Mutations in a minibinder against a predicted Cetobacterium acetyltransferase

The starting design was a helical minibinder of 78 residues, modelled against a predicted acetyltransferase from Cetobacterium, possibly a single domain of that protein.

Target sequence: MIKLVTPTIDYKKSFLLGYTEFLKEGTFIECNLEYINNFFPTFIEQIKDLGKRKFLNPFYIPETIYWLVDEKNKIFIGRVGIRHSLNKDYFNFKGHIGYAIVPSQRKNGYGNLILKLALEKAKLLTLNRVLLTCNSSNIPSKKIIEKNGGIFENYKVDFDGTLKLRYWINI

Starting binder sequence: MKKLRKLIEKYRKKFEKAVKGSPGEKKLEKLFKKLLKSKNFSKDTAENAMTRVADNFVLFYPEMEKILDEFLEEFKKL

Folding the sequences together gives this model.
């Protein structure tokens, strides 16, 4: 069964393999895999805390993290974060939902599935609509957003020159 | 804008020290380089960059949380 789960120690090996793939392609390069490997239970609790902490500093947005997993085979397929609100940077460039599929797991429909399931979780977080963004050049992401009911609003140019398409999904 | 740039450079050095020798070092360097070179450099883009520091680095470099709080206190005064 392929489903969203809260982060759990049960997927440690597959998570590390998946994040090794991300690092090889140049994604999530800030991740400290040595730390994650040596302190996995602590790492799990830190992730779960992201949605529970009250931050006074406006640079932090509470975010609930889920993992898309193959429960039968104990495979970590991808991750999704759902921001409970938006500050200026998120409103303009990142949106409510950010997800990533492990490179070797791509082209199996999991990008569409993870977004569909994340929208259900966003409804439980009392969101009425969610903002999603993609780079204008990211045609696969654009198609996934549109397939899930994304309605184009506008675009914004990031300070690095990247053109971000902004879509709303009513939920 | 002169004060804002000085503040950003001061805290860039503090963040860089926190990640020195780590996998994330180049990503942090790139973020601040793009910010400081941007034609749209402003309080808003500085806030955006700090949001990205919080989003990308604090989980793995917890000492950055205190640095971000210190930055905010000085940033409010501009």
């Amino acid at each position: 069964m392929i489903k969203l789960v809260t982060p759990t120690i049960d997927y440690k090996k597959s998570f590390l393999l998946g994040y090794t793939e991300f690092l090889k392609e140049g994604t999530f390069i800030e991740c400290n895999l040595e730390y994650i490997n040596n302190f996995f239970p602590t790492f799990i609790e830190q992730i779960k805390d992201l949605g529970k902490r009250k931050f006074l500093n406006p640079f932090y947005i509470p975010e609930t993290i889920y993992w898309l997993v193959d429960e039968k085979n104990k495979i970590f397929i991808g991750r999704v974060g759902i921001r409970h609100s938006l500050n200026k940077d998120y409103f303009n460039f990142k949106g409510h939902i950010g997800y990533a599929i492990v490179p070797s797991q791509r082209k199996n429909g999991y990008g569409n599935l993870i977004l569909k399931l994340a929208l259900e979780k966003a409804k439980l977080l009392t969101l009425n609509r969610v903002l999603l963004t993609c780079n204008s050049s990211n045609i696969p992401s654009k198609k996934i957003i549109e397939k899930n009911g994304g309605i184009f609003e506008n675009y914004k140019v990031d300070f690095d020159g990247t053109l971000k398409l902004r879509y709303w999904i009513n939920i | 804008m002169k004060k804002l740039r000085k503040l950003i450079e001061k805290y860039r050095k503090k963040f860089e020290k926190a990640v020195k020798g780590s996998p994330g070092e180049k990503k942090l360097e790139k973020l601040f380089k793009k910010l400081l070179k941007s034609k749209n450099f402003s309080k808003d883009t500085a806030e955006n960059a700090m949001t990205r520091v919080a989003d990308n680095f604090v989980l793995f470099y917890p000492e950055m949380e205190k640095i971000l709080d210190e930055f905010l206190e000085e940033f409010k005064k501009l």

Binder helix 3 ran through the middle of the interface, from target Lys88 and Asp89 to a largely hydrophobic patch around target Phe43. Helices 2 and 3 enclosed target Phe159, while helices 3 and 4 met the target loop carrying Phe59 and Tyr60. All structures and binding effects were computed, and none was measured. Mutations below are always in the binder, and their contact partners are target residues.

1. Lys27→Met (helix 2) came with Phe57→Val and Leu59→Arg (helix 3). Lys27 had formed a salt bridge with Glu30, Phe57 had rested on Glu30, and Leu59 on Phe43 and Gln46. Predicted binding was greatly reduced. Both the salt bridge and the contact at 57 disappeared. Arg59 paired with Glu63 but lay near target Arg79 and Arg83, probably trading useful packing for repulsion.

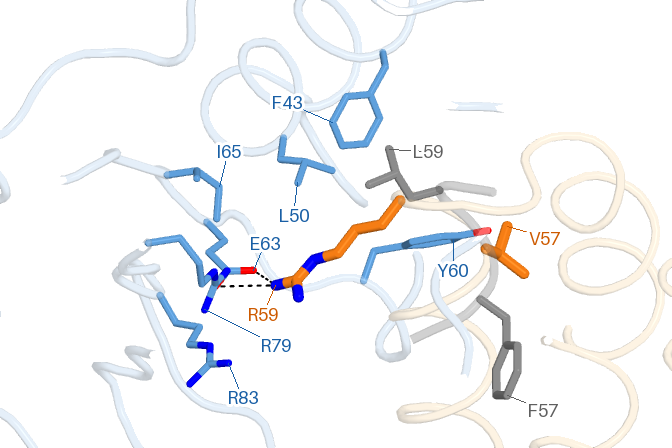
Leu59→Arg and Phe57→Val, with old side chains gray, new ones orange, and target residues including Phe43, Glu63, Arg79 and Arg83 blue. These views use one predicted model apiece and draw its polar contacts as dashes; only those that persist from model to model count as bonds in the text.

2. Lys34→Ser, Asp55→Gly and Asp69→Ser shortened side chains on helices 2, 3 and 4. Lys34 had touched Phe159 and paired with Asp160, Asp55 had bonded to Tyr90 and Lys94, and Asp69 to Asn57. The mutant was a poorer predicted binder. Only Ser34 kept a contact, with Asp160, so the lost polar bonds were a likely cause.

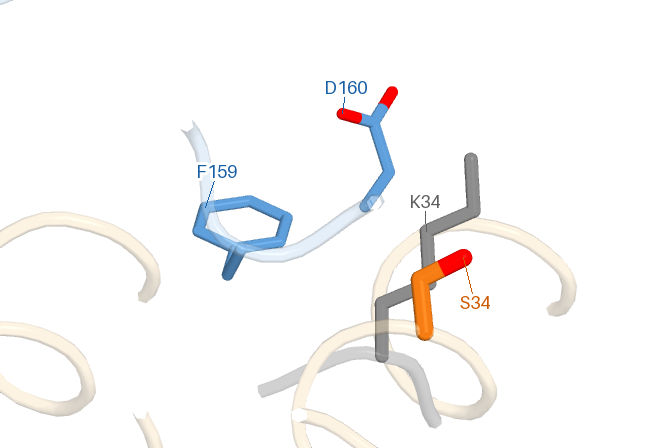
Lys34→Ser beside target Phe159 and Asp160.

3. Ala49→Leu, Arg52→Thr and Val58→Ser (helix 3) accompanied Asp69→Glu. Ala49 had touched Phe159, Arg52 had bridged Asp89 and Asp158, Val58 had met Tyr60, and Asp69 had bonded to Asn57. The set was expected to hurt badly. Thr52 and Ser58 hydrogen-bonded to Lys94 and Tyr60, apparently too little to offset two lost salt bridges and thinner packing around Phe159.

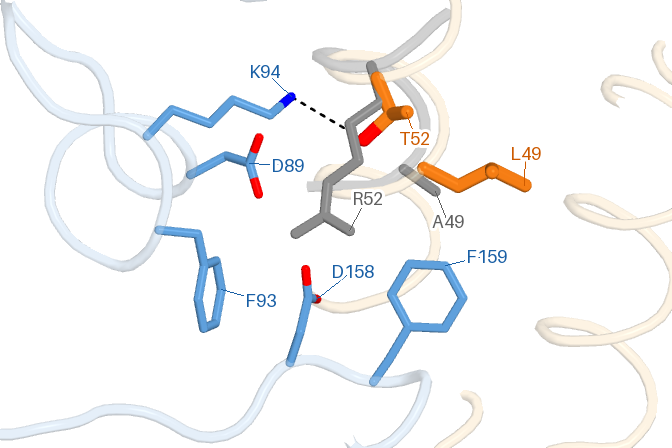
Arg52→Thr and Ala49→Leu near target Asp89, Asp158 and Phe159.

4. This mutant carried Asn48→Arg, Thr51→Met and Arg52→His (helix 3), plus Glu65→Gln (helix 4). Asn48 had bonded to the Asp89 backbone, Thr51 to Asn87, Arg52 to both aspartates, and Glu65 to Arg53. Predicted binding was sharply reduced. Arg48 took over the aspartates, but binder Lys34 lost Phe159 and Asp160. An arginine one turn away seemed unable to substitute, although the other mutations may have contributed.

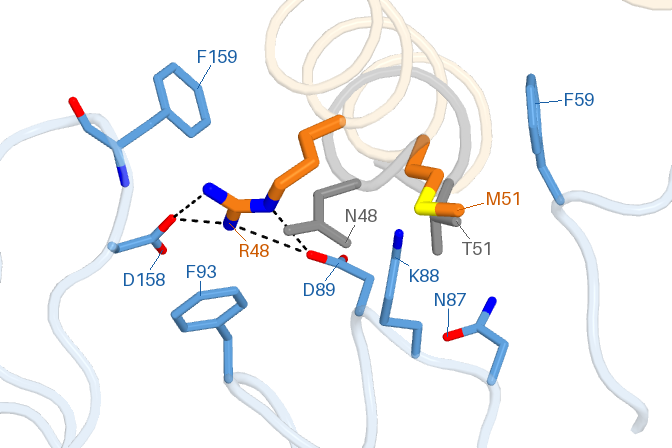
Asn48→Arg and Thr51→Met near target Asn87, Asp89 and Asp158.

5. Lys34→Asn, Asp44→Pro, Glu47→Asp and Glu65→Lys altered four salt-bridging residues across helices 2 to 4. Lys34 had paired with Asp160, Asp44 and Glu47 with Lys88, and Glu65 with Arg53. The result was a much poorer predicted binder. All four bridges vanished, plausibly explaining the drop, though Asn34 still touched Phe159.

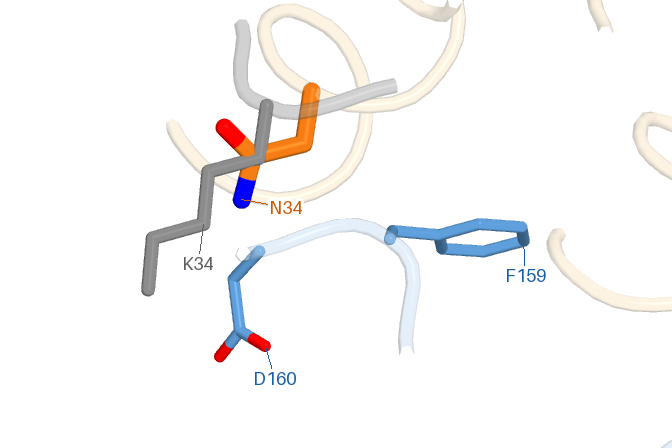
Lys34→Asn beside target Phe159 and Asp160.

6. Pro23→Ala, in a loop that grazed Ile29 and Cys31, joined Lys27→Arg and Arg52→Trp at the salt bridges to Glu30 and the two aspartates. These were expected to hurt considerably. Arg27 preserved its bridge, whereas Trp52 left the aspartates for Glu30, making the missing charge at 52 the likeliest cause.

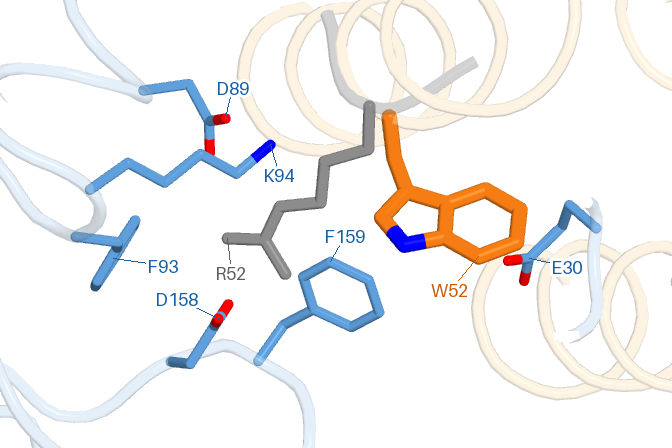
Arg52→Trp with target Glu30, Asp89 and Asp158.

7. Helix 3 received Asn48→Ile, Thr51→Gln, Asn56→Lys and Leu59→Phe. The old residues had touched, respectively, Asp89; Asn87, Asp89 and Tyr90; Glu30; and Phe43 and Gln46. Predicted binding was improved, and this became the working design. Ile48 packed against Lys88, Asp89 and Phe93, and Gln51 hydrogen-bonded to the backbone of Lys88 and Asp89. Binder Phe59 additionally reached Ile47 and Leu50, while Lys56 only grazed Glu30. Fuller packing and backbone bonding probably helped, but no mutation was isolated.

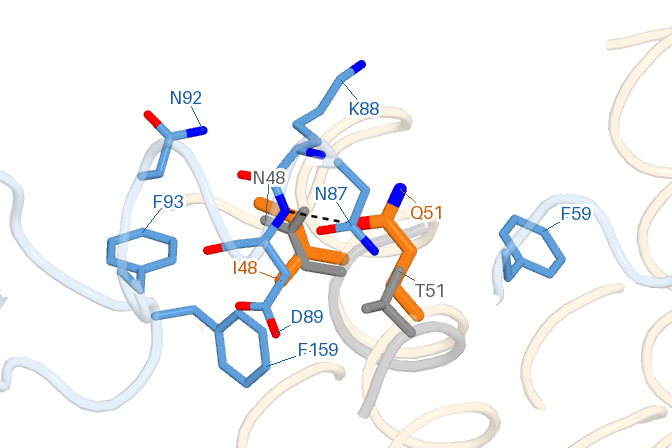
Thr51→Gln and Asn48→Ile against target Lys88, Asp89 and Phe93.

8. Glu47→Asp was combined with Glu65→Pro and Asp69→Leu. In the working design, Glu47 had packed and paired with Lys88, while the two helix 4 residues had only skimmed the target. Predicted binding was reduced. Asp47 kept the bridge and Leu69 met Pro58, but several contacts with Phe159 faded. Proline may have disturbed helix 4.

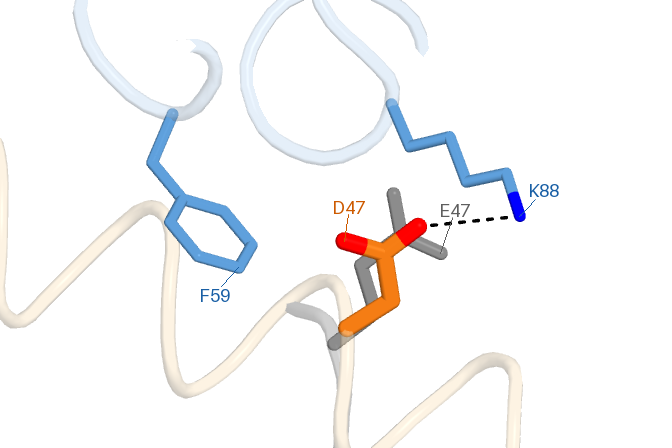
Glu47→Asp near target Phe59 and Lys88.

9. Arg52→Trp and Phe59→Tyr came with Asp69→Gln and Leu72→Asn (helix 4). Arg52 had held the aspartates and binder Phe59 the hydrophobic patch; Asp69 had grazed Asn57, and Leu72 had touched target Pro58 and Phe59. This was a far poorer predicted binder. Tyr59 hydrogen-bonded to Glu63 but left Phe43 and Gln46. Trp52 made no salt bridges, again suggesting that arginine mattered there.

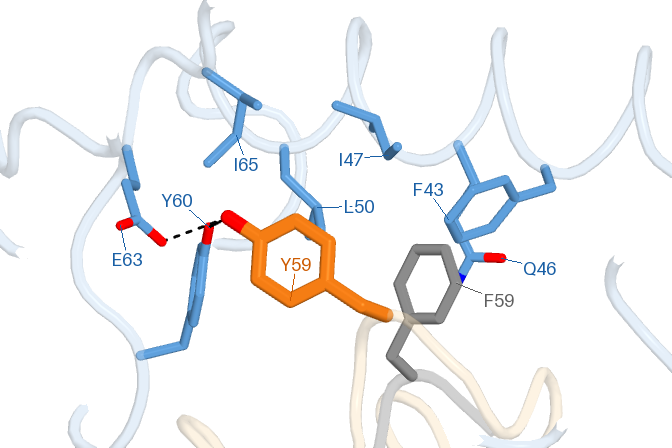
Phe59→Tyr among target Phe43, Ile47, Leu50 and Glu63.

10. Two loop mutations, Pro23→Lys and Asn40→Leu, accompanied Glu65→Val. Asn40 had made no lasting contact, and the other two only faint ones. The combination was expected to help and became the working design. Leu40 packed against Val157 and Phe159, Val65 met Tyr60, and Lys23 stayed marginal. The gain plausibly came from adding hydrophobic contact at the edges while leaving the centre intact.

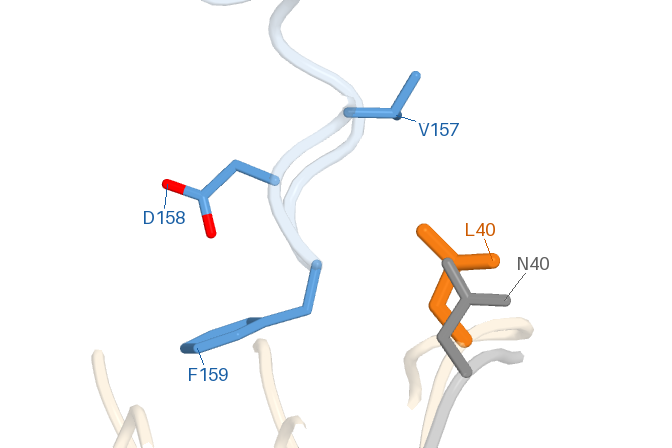
Asn40→Leu beside target Val157, Asp158 and Phe159.

11. This mutant combined Asp44→Gln, Gln51→Ser, Val58→Trp and Leu72→Ile. Asp44 had paired with Lys88, Gln51 had bonded to the target backbone, Val58 had touched Tyr60, and Leu72 had brushed the same loop. Predicted binding was strongly reduced. Trp58 reached Arg53, but Gln44 formed no bridge and the short Ser51 bonded only to Asn87, probably loosening the hold around Lys88.

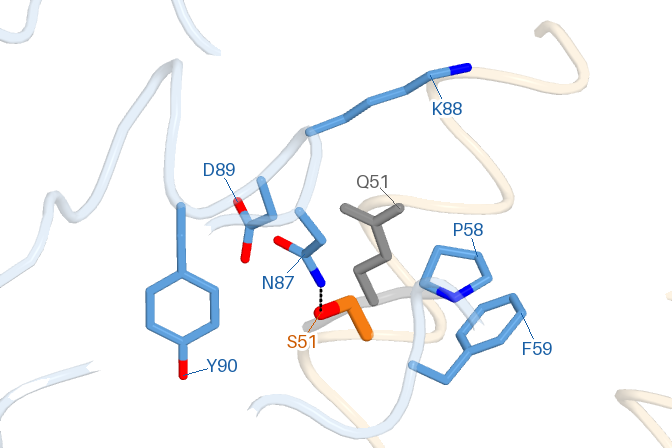
Gln51→Ser near target Asn87, Lys88 and Asp89.

12. Met50→Ile and Val58→Ser (helix 3) were made with Asp69→Met. Met50 had rested on target Phe59 and Val58 on Tyr60, while Asp69 had skimmed Asn57 and Tyr60. The changes were expected to hurt substantially. The binder shifted, Ile50 lost contact, and Met69 lay along target residues 57 to 59. That new packing may have favored a placement that cost binder Lys27 and Leu31 their partners.

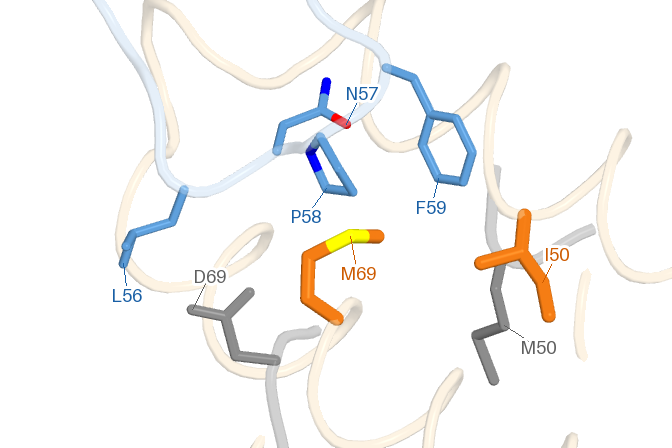
Asp69→Met and Met50→Ile near target Asn57, Pro58 and Phe59, with the old binder superimposed on the new pose.

13. Leu35→Tyr (helix 2), Ile48→Met, Phe60→Gln (helix 3) and Asp69→Ile came together. Leu35 had touched Phe159; Ile48 had touched Lys88, Asp89 and Phe93; Phe60 had covered target Cys31, Asn32, Tyr35 and Ile36; and Asp69 had been peripheral. Predicted binding was heavily reduced. Gln60 lost Ile36, and although binder Tyr35 and Met48 touched Phe159, binder Leu31 and Lys34 no longer did. Crowding there, or polarity at 60, may have been responsible.

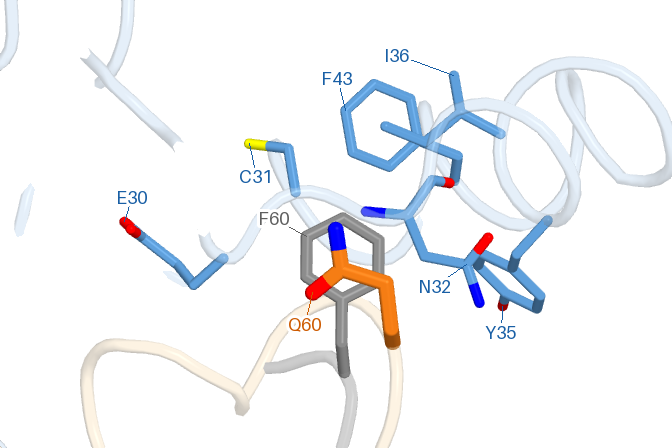
Phe60→Gln beside target Cys31, Asn32, Tyr35 and Ile36.

14. Met50→Ile and Asp69→Met, at the target's Phe59 loop, were joined by Gln51→Glu at the backbone bonds and Phe59→Leu at the hydrophobic patch. The mutant was a much poorer predicted binder. The pose moved, Leu59 kept only Gln46, and Glu51 lost both backbone bonds. Glutamate lacks glutamine's hydrogen-bond donor and may also have been repelled by target Asp89.

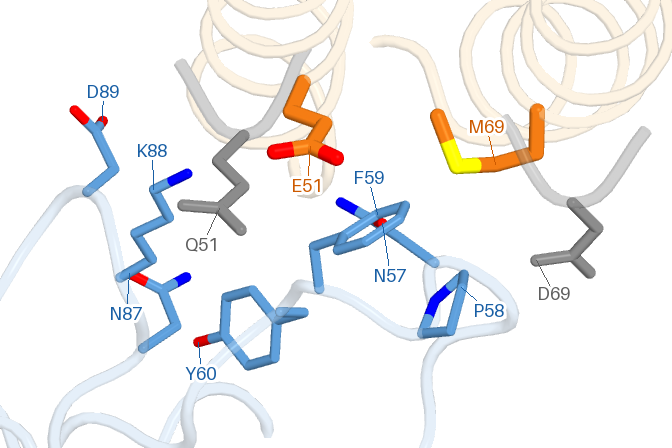
Gln51→Glu and Asp69→Met near target Asn57, Phe59, Lys88 and Asp89.

15. The mutations were Leu40→Val, Lys56→Glu, Phe57→Ile and Leu72→Ala. Leu40 had covered Val157 and Phe159, Phe57 had rested on Glu30, and Lys56 and Leu72 had made glancing contacts. A large reduction in binding was predicted. Glu56 met Ile29, and Ala72 met target Asn57 and Phe59, but Val40 and Ile57 lost the target, probably for lack of reach.

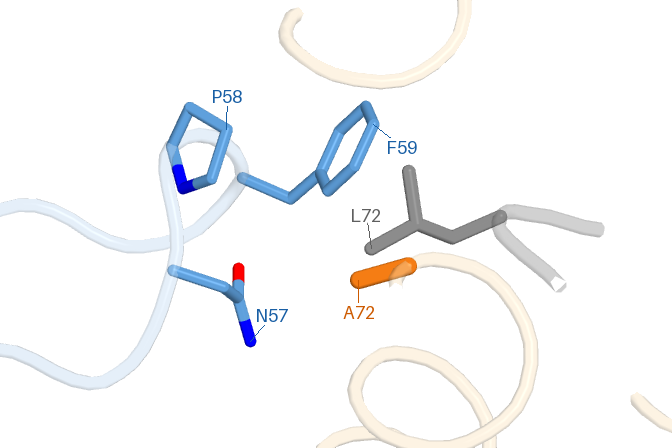
Leu72→Ala beside target Asn57, Pro58 and Phe59.

16. Phe59→Trp, at the hydrophobic patch, came with Val65→Phe and Leu68→Asp in helix 4. Both helix 4 residues had packed against Tyr60, and Leu68 also against target Phe59. This set was expected to hurt severely. Trp59 gained Ile65 but gave up Gln46 and Ile47, Phe65 left Tyr60, and Asp68 made no stable contact. A charge probably suited that aromatic surface poorly.

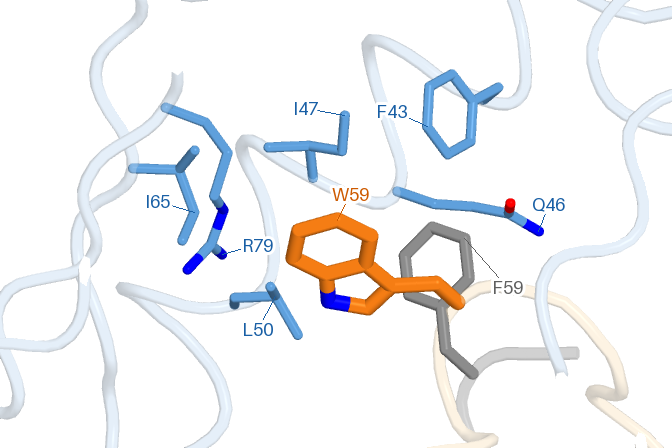
Phe59→Trp among target Phe43, Ile47, Leu50 and Ile65.

17. Lys27→Tyr, where lysine had touched Ile29 and paired with Glu30, accompanied Gln51→Glu, Phe59→Leu and Asp69→Met, whose old contacts were as in mutant 14. Predicted binding was markedly reduced. The Glu30 bridge and backbone bonds disappeared, and Leu59 missed Ile47 and Leu50. The pose shifted, as in both earlier Met69 mutants, implicating that methionine without proving its role.

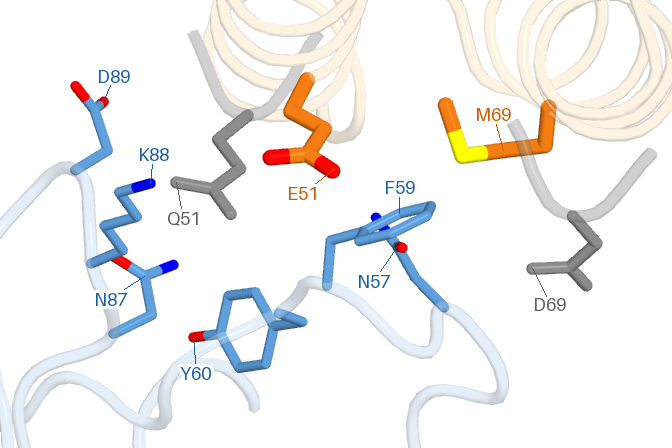
Gln51→Glu and Asp69→Met near target Asn57, Tyr60, Lys88 and Asp89.

18. Helix 3 took Ala49→Ile, Gln51→Met, Ala54→Val and Lys56→Phe. The alanines had touched target Phe159 and Phe59 respectively, Gln51 had made its backbone bonds, and Lys56 had grazed Glu30. The outcome was a far poorer predicted binder. Val54 met Tyr60, and Phe56 met Ile29 and Glu30. However, Met51 could not supply the hydrogen bonds and binder Lys27 lost its bridge, which probably outweighed the added packing.

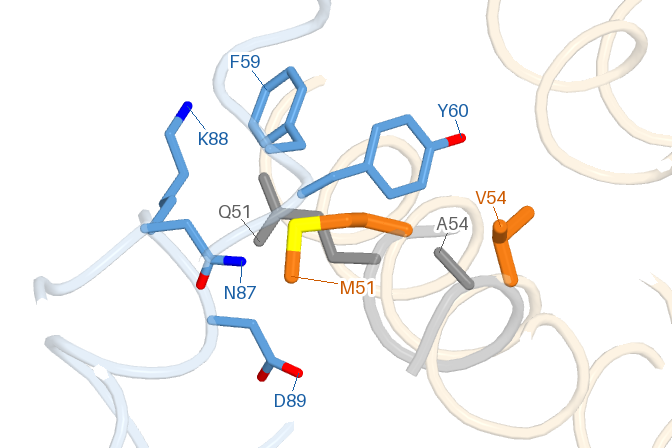
Gln51→Met and Ala54→Val near target Phe59, Tyr60, Lys88 and Asp89.

The best design was mutant 10, which retained the mutations of mutant 7. It had a confidently modelled interface and was a far better predicted binder than the start.

Final binder sequence: MKKLRKLIEKYRKKFEKAVKGSKGEKKLEKLFKKLLKSKLFSKDTAEIAMQRVADKFVFFYPEMVKILDEFLEEFKKL

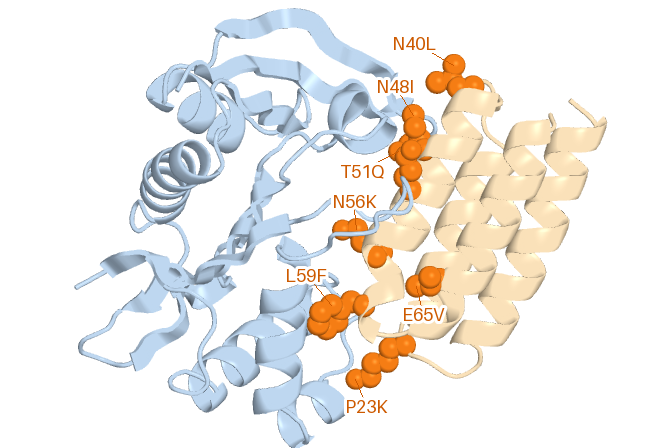
The final complex, with the target pale blue, the binder pale orange, and side chains that differ from the start as orange spheres.

Because mutations came in groups, preferences at single positions remained inferences. The predictions favored a hydrophobic enclosure for target Phe159, built from binder Leu31, Leu35, Leu40 and a small Ala49. They favored phenylalanine at binder 59 and 60 for the patches around target Ile47 and Ile36, and at 57 against target Glu30. Binder Met50, Ala54, Val58, Val65, Leu68 and Phe71 supplied nonpolar cover for target Phe59 and Tyr60, as Ile48 did for target Phe93.

The favored polar contacts were binder Arg52 with target Asp89 and Asp158, Gln51 with the backbone of target Lys88 and Asp89, and acids at 44 and 47 with target Lys88. Binder Lys27 and Lys34 paired with target Glu30 and Asp160. The predictions argued against replacing Arg52 or Gln51, removing those salt bridges, placing charges at 59 or 68, and using methionine at 69.